The target is a cytidylate kinase-like family protein from Chloroflexota.

Target sequence: MTVITVSRQLGSHGGEISARAAEALGLRFVDREIIRQAAQEAGVPEVALQEMEYEGQRSLIERILNSMKAMPPIPPTPEASLREPAASIPLPFGGILSPAIPPFAATMDDYVRMVGMVIRDLAKSGDVLILGRGSQVLLRDFPRAFHLQVVAPFEQRVETIMEREGLGPREAITRVKASDRTRREFLRRYHRVEWLDPTLYHLVINTGKIPIPVAVELVVAAQGYDGPSNRTAR

Starting 81-residue minibinder: SEAVENFLKFADDALDQVEEFEKTPLGIIGSVFAKQLKALLRAAKKYVEEHPTNQAVLEARRAIASFLNEARRNLDFILYV

The predicted pose of the binder on its target:
Amino acid sequence: MTVITVSRQLGSHGGEISARAAEALGLRFVDREIIRQAAQEAGVPEVALQEMEYEGQRSLIERILNSMKAMPPIPPTPEASLREPAASIPLPFGGILSPAIPPFAATMDDYVRMVGMVIRDLAKSGDVLILGRGSQVLLRDFPRAFHLQVVAPFEQRVETIMEREGLGPREAITRVKASDRTRREFLRRYHRVEWLDPTLYHLVINTGKIPIPVAVELVVAAQGYDGPSNRTAR
Amino acid sequence: SEAVENFLKFADDALDQVEEFEKTPLGIIGSVFAKQLKALLRAAKKYVEEHPTNQAVLEARRAIASFLNEARRNLDFILYV
């Protein structure tokens, strides 16, 4: 029974390595859709409902942001309004944006907990590769689970995202930085670990130095390492 | 000004969109996100009505964009982590 978790930096090809390793090892590749299916089968259909709600909220956000961008540009004020200390201007909305209650906090905690239950159930069935979701921490104590991190240099990741998503350089830089911040904050908030701490993983692969086919072979070869008897000299 | 009128129409249209979202079959009435967004939109609208200047519109747009970008970031790491 094989259980692999994969964490990755955006643009490191971690998803490709995961899919190819899962295929080579005959593992079920667990993505968001598989988690939805497993949640329904496990009697927690709330996962699917909550994901539909989150997707709807995200769509609403995008529509409002887009309609705001579509408004005509506002002419620059002749006054040097940037000379006013912007940090000292009380927001008329201060109480509404109070940091005491961040958006989604209560529903996100429930969602993360339910997805964690589903991920643990999937791991018990065996022969799975799980991409993301903090699975490296959720399954930290799961017997013989193998935890992989896939990284690459920032500039290479930006280039990959430019090509993959059809973005200009500035947009791709913003996209990659936002992803890194989001994943770091997710692991810190919900799992109380540092995402890039190498001690969370059995293997860290840098695709800036290791070609993707070799990275796949390394993941496959690592499954020959079967555990305590091989680590008695450790 | 034109910027003020465009913003007030945008704010009304955005409030309508949030209210329609609340009526969806998922029916999370009283969602913290929807309540906070409506409150922000109403406060931003009132602020621009009381200060009908291009600067007030820019400040209101910045506050709305800041809230929505933070919310999108939180949803992204739930959905795509």

The site was mostly helical. Target L60, I61, I64, L65 and M68 formed a hydrophobic ridge, with F104 and M108 nearby and an arginine-rich region around R58, R175 and R183. All structures here were computed, and every outcome reflects a prediction model's assessment of the interface rather than a measurement. Replacements always refer to the binder.

## Round 1

F7L, Q36R and Q55E changed peripheral positions: F7 grazed target M71, Q36 skimmed target I96, I101 and P103, and Q55 had no steady partner. The ranking hardly moved, and the starting design stayed. The new side chains made only glancing contacts, probably too few to matter.

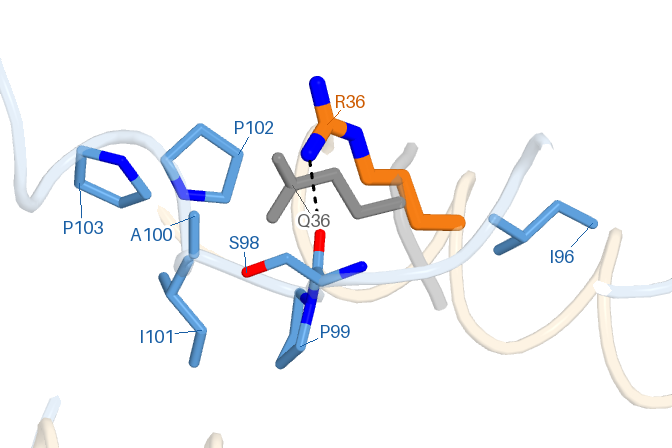
Q36R near target I96 and S98 to P103, with the old side chain gray, the new orange and target residues blue. Each close-up shows one of several predicted models, with close polar atoms joined by dashes; the text counts only contacts that most of the models share.

## Round 2

F21N replaced a ring lying against target G56, Q57 and L60, while I64Y enlarged a side chain on target M68. The variant ranked far worse and was dropped. The model could not place it reliably, so lost hydrophobic packing or crowding can only be guessed at.

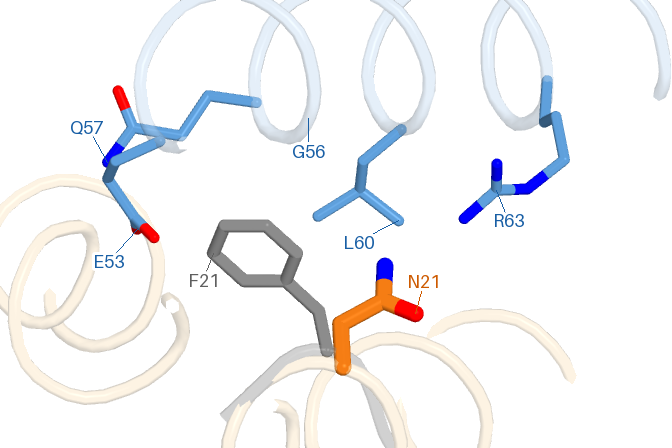
F21N near target G56, Q57 and L60, with the variant laid onto the earlier pose.

## Round 3

F21L came with I28R, at a position without steady contacts, and L79E, where leucine rested on target Y54, E55 and R58. This was a better predicted binder and became the best design so far. L21 still covered target G56 and L60, and E79 formed a salt bridge with target R58. That charge pairing plausibly helped, though it was not isolated.

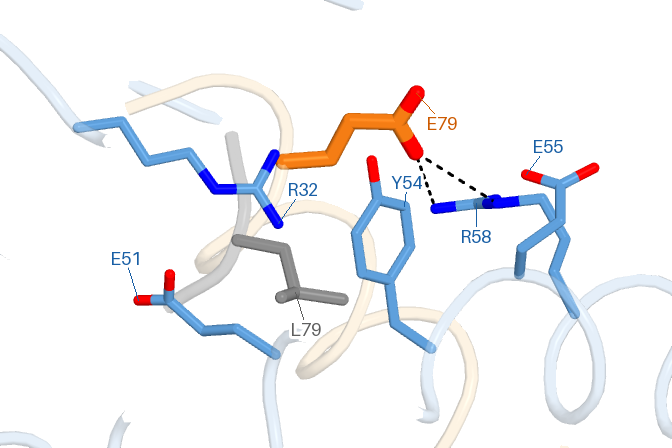
L79E among target R32, Y54, E55 and R58.

## Round 4

Next came L40I, R62M and Y80D. L40 had leaned on target L97, R62 grazed target I89, and Y80's backbone hydrogen-bonded to target R183. The modelled interaction got weaker, and none was kept. D80 paired with target R175, but I40 packed loosely and binder E70 lost its bridge to target R189, perhaps outweighing the gain.

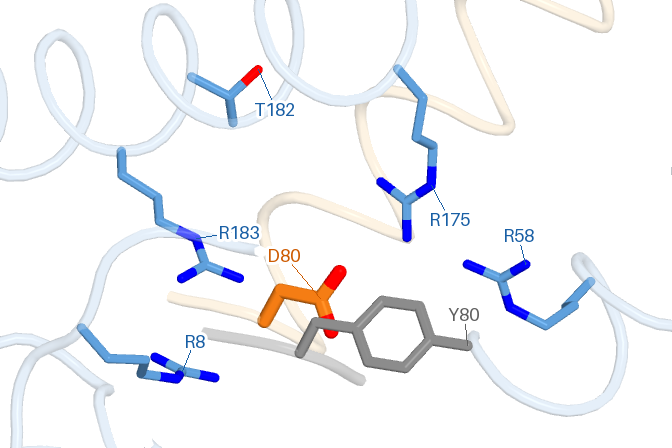
Y80D near target R8, R175 and R183.

## Round 5

G30A and Q55Y altered residues that brushed the target, G30 at E53 and Q55 at T77 and A80. Predicted binding was essentially unchanged, so neither was retained. A30 settled against target E53 and Y55 found no partner, suggesting that little depended on either.

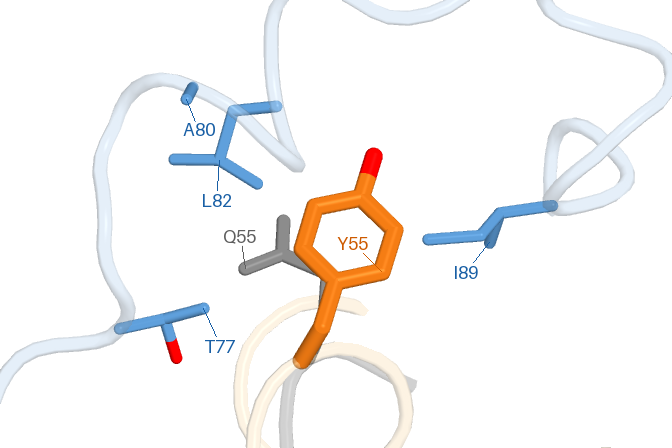
Q55Y near target T77 and A80.

## Round 6

L26Y replaced a loop leucine on target M52, and A71S added a hydroxyl facing target F104. The pair ranked worse and was discarded. Both new residues made only faint contact, and the binder's F77 and I78 lost backbone hydrogen bonds to target R133, suggesting a shifted pose.

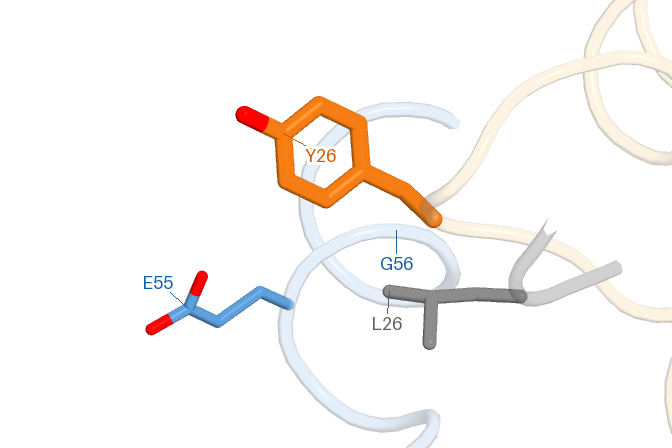
L26Y near target E55 and G56, with the old binder laid onto the new pose.

## Round 7

R73I removed an arginine paired with target E185 but close to target R189, and E79Q neutralized the partner of target R58. The result ranked about level and was not adopted. Q79 still hydrogen-bonded to that arginine, so a polar contact may have sufficed, or reduced repulsion at binder position 73 compensated.

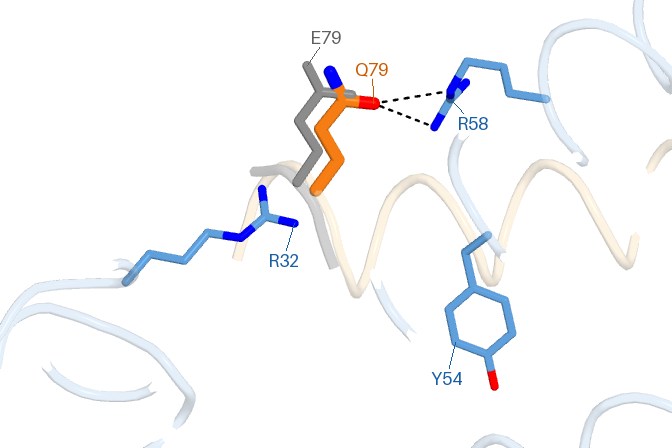
E79Q beside target R32, Y54 and R58.

## Round 8

A14S and A60V changed alanines on target I64 and F93 respectively, and D76I replaced an acid paired with target R58. By the model, this variant was less likely to bind, and it was set aside. S14 and V60 kept those neighbours, while I76 lay against target T182, making the lost salt bridge the likeliest cause.

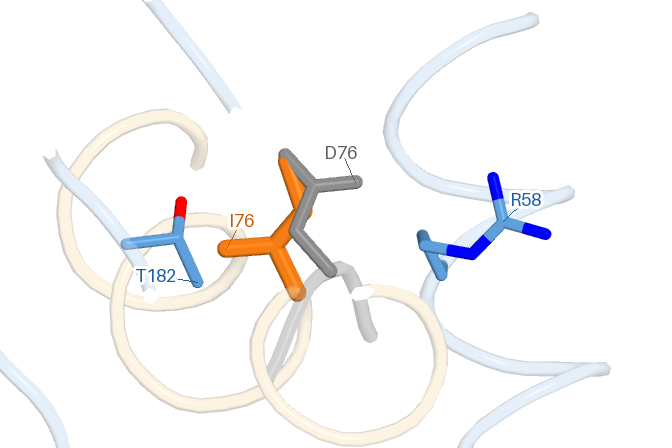
D76I with target R58 and T182.

## Round 9

S31K, A71S and R72G were combined. S31 had hydrogen-bonded to target E53, A71 touched target F104, and R72 paired with target E62. The ranking held steady, and the best design so far stood. Those contacts disappeared, although G72's backbone bonded to target R58. Apparently they were dispensable here, casting more suspicion on L26Y in round 6.

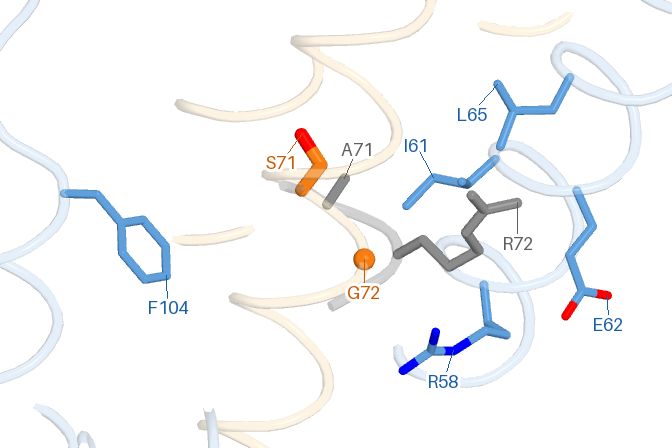
R72G and A71S near target R58, I61, E62 and F104.

## Round 10

I64Y returned, at the contact with target M68, alongside N74Y and F77K. N74 had sat on target F104 and M108, and F77 among target M108, T182, E185, F186 and Y190. The set was predicted to weaken binding and was dropped. Y64 kept its contact, Y74 moved to target I101, and K77 retained only target T182. Lysine probably filled that partly aromatic pocket poorly.

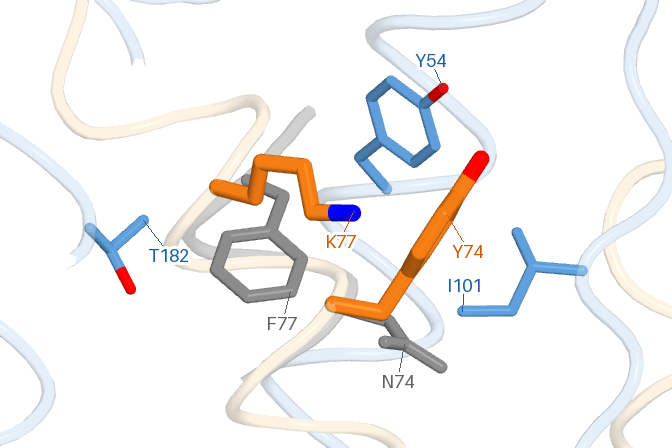
F77K and N74Y near target Y54, I101 and T182, with the old binder laid onto the new pose.

## Round 11

A71V enlarged the alanine on target F104. V81I lengthened the terminal valine, which touched target T182, R183 and F186 and made backbone bonds to target R8 and R133. A poorer predicted binder resulted and was not kept. V71 met target I61 instead, and I81 held only target F186, as though extra bulk had unseated the tail.

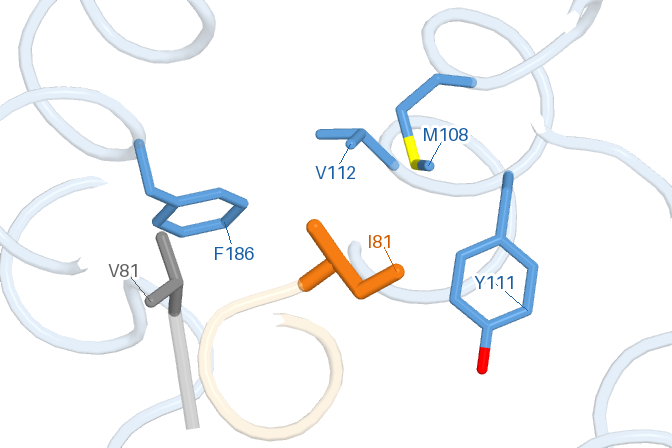
V81I near target M108, Y111 and F186, with the old binder laid onto the new pose.

## Round 12

Q17L replaced a glutamine hydrogen-bonded to target R63, and L26Q the leucine on target M52. The modelled interaction got stronger, and both were carried forward. L17 lay against target L60 and R63, binder V18 joined it on target L60, and Q26 had no steady contact. Broader hydrophobic cover of the ridge seemed the likely reason.

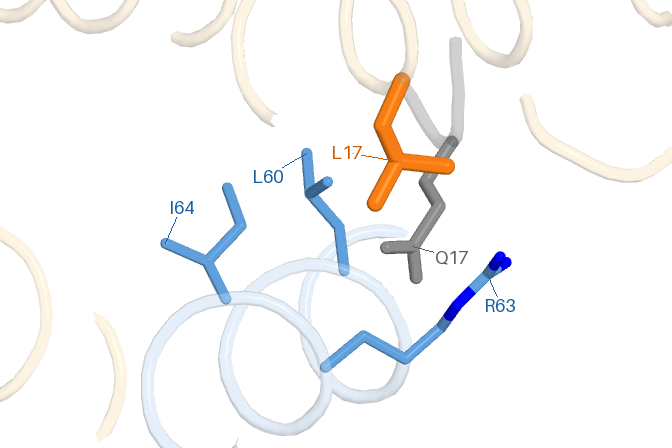
Q17L beside target L60, R63 and I64.

## Round 13

R72A removed the salt bridge to target E62, and Y80D replaced a tyrosine now only grazing target R183. This ranked better and became the best design so far. A72 fitted against target I61, while D80 bridged target R175 and R183 and hydrogen-bonded to target S179. An acid likely suited this basic patch, hinting that its companions or the earlier background caused round 4's loss.

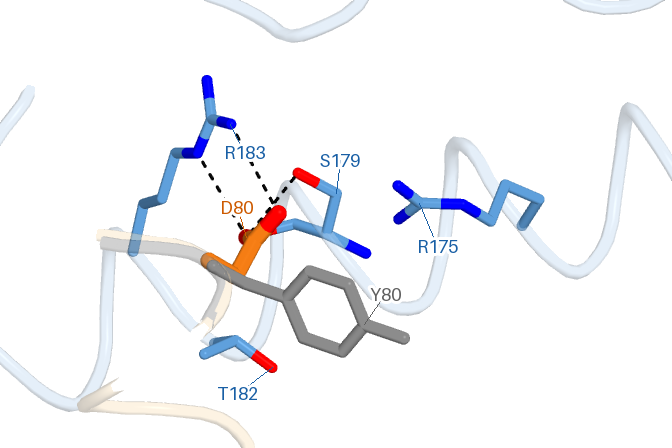
Y80D among target R175, S179 and R183.

## Round 14

F10Y added a hydroxyl to a ring on target I64, S67, M68 and M71, and L68Y replaced a leucine on target I61, I64 and L65. Predicted binding fell sharply, and neither was kept. Y10 retained its neighbours and gained a hydrogen bond, whereas Y68 lost target I64. Crowding or burial of a hydroxyl may have been costly, but the modest contact changes did not explain so large a fall.

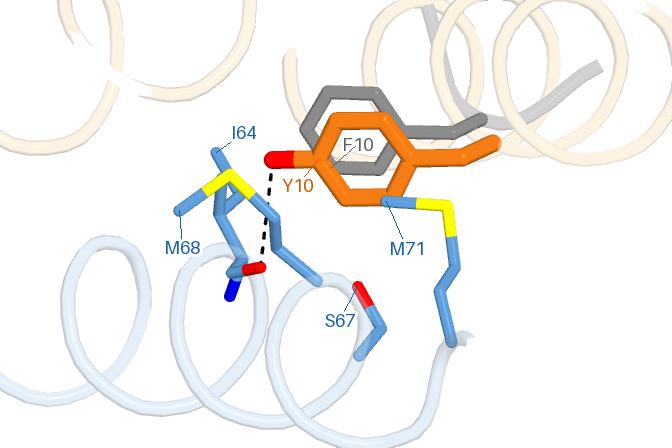
F10Y against target I64, S67, M68 and M71.

## Round 15

I29M, E70D and N74Q followed. I29 had covered target G56, Q57 and L60, E70 paired with target R189, and N74 touched target F104 and M108. The variant ranked worse and was discarded. M29 moved to target L49, M52 and E53, while D70 and Q74 lost steady contact, suggesting that length and shape mattered even with similar chemistry.

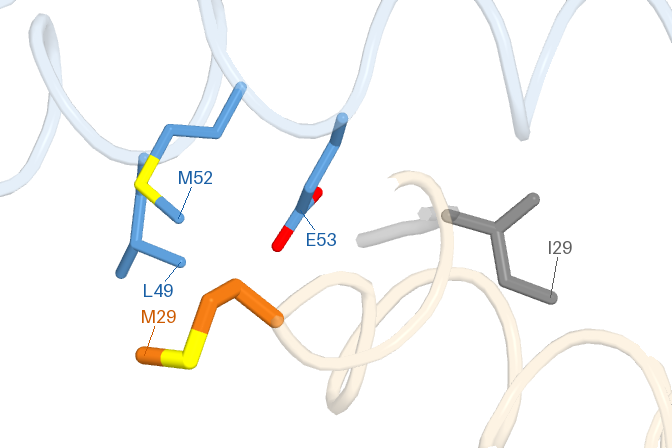
I29M near target L49, M52 and E53, with the old binder laid onto the new pose.

## Round 16

A65W enlarged an alanine skimming target L65 and M68, L68M changed the leucine on the ridge, and F77W expanded the ring beside target F186. The model judged binding less likely, so all were dropped. W65 gained packing, binder M68 kept the leucine's partners, and W77 lost target E185 but hydrogen-bonded to target T182's backbone. The contacts offered no clear explanation.

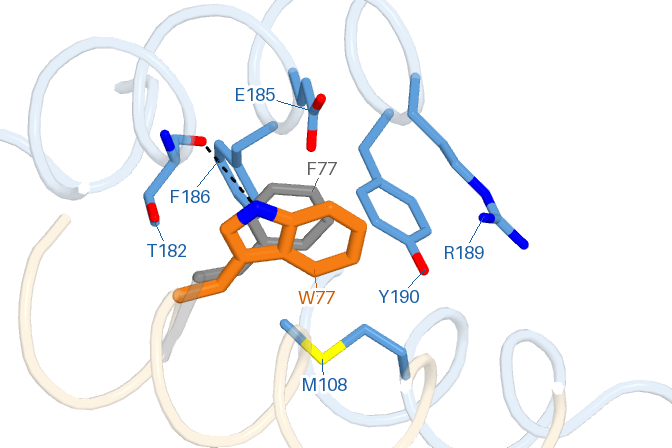
F77W among target M108, T182, F186 and Y190.

## Round 17

A65V and L68V put valines at the same two ridge-facing positions. The modelled interaction was about as strong as before, and neither was adopted. V65 rested on target M68, while V68 kept target I61 and L65 but lost target I64. A small gain may have balanced a small loss.

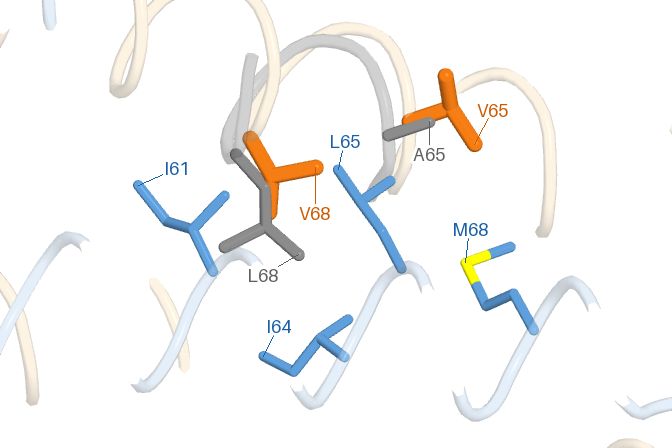
L68V and A65V along target I61, I64, L65 and M68.

## Round 18

G30A changed a glycine brushing target E51, Y54 and Q57, and L40F a leucine on target I101. There was no appreciable change in rank, and neither was kept. A30 grazed target Q57 and F40 had no steady partner, so the leucine's contact was probably minor by then.

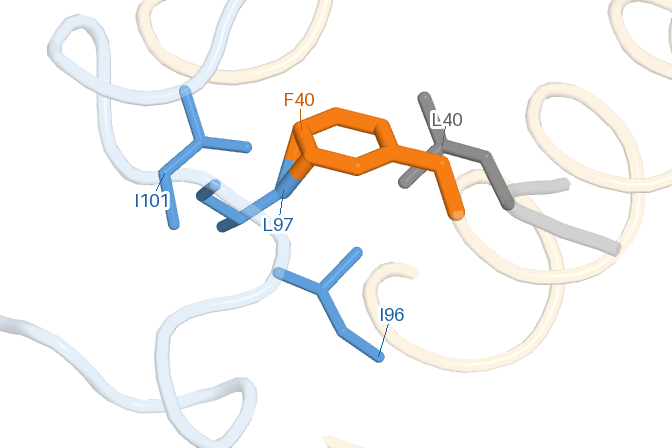
L40F near target I96, L97 and I101.

## What the predictions favor

The best design overall came from round 13 and ranked far better than the start, with a confidently predicted interface. It carried Q17L, F21L, L26Q, I28R, R72A, L79E and Y80D.

Final sequence: SEAVENFLKFADDALDLVEELEKTPQGRIGSVFAKQLKALLRAAKKYVEEHPTNQAVLEARRAIASFLNEAARNLDFIEDV

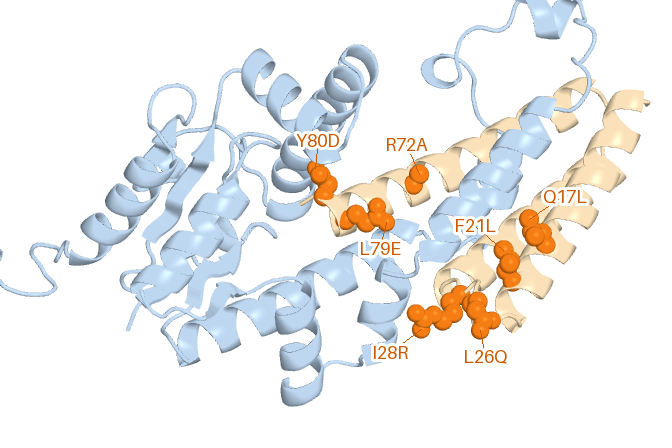
The final complex, with the target pale blue, the binder pale orange and side chains that differ from the start as orange spheres.

Since replacements came in groups, individual preferences remain inferences. The predictions favor nonpolar cover of the target's ridge by binder F10, L17, L21, I29 and I64, with a modest aliphatic side chain at 68. They also favor acids facing the target's arginines: binder D76 and E79 at target R58, E70 at target R189, and D80 at target R175 and R183, although glutamine was tolerated at 79. The pocket by target M108 and F186 appears to suit phenylalanine at binder position 77, supported by a small residue at 71, asparagine at 74 and a terminal valine anchored through its backbone.

The changes to avoid are those seen in poorer predicted binders, especially tyrosine at binder positions 10, 64 or 68, asparagine at 21, a hydrophobic residue at 76, lysine or tryptophan at 77, and added bulk at 71 and 81.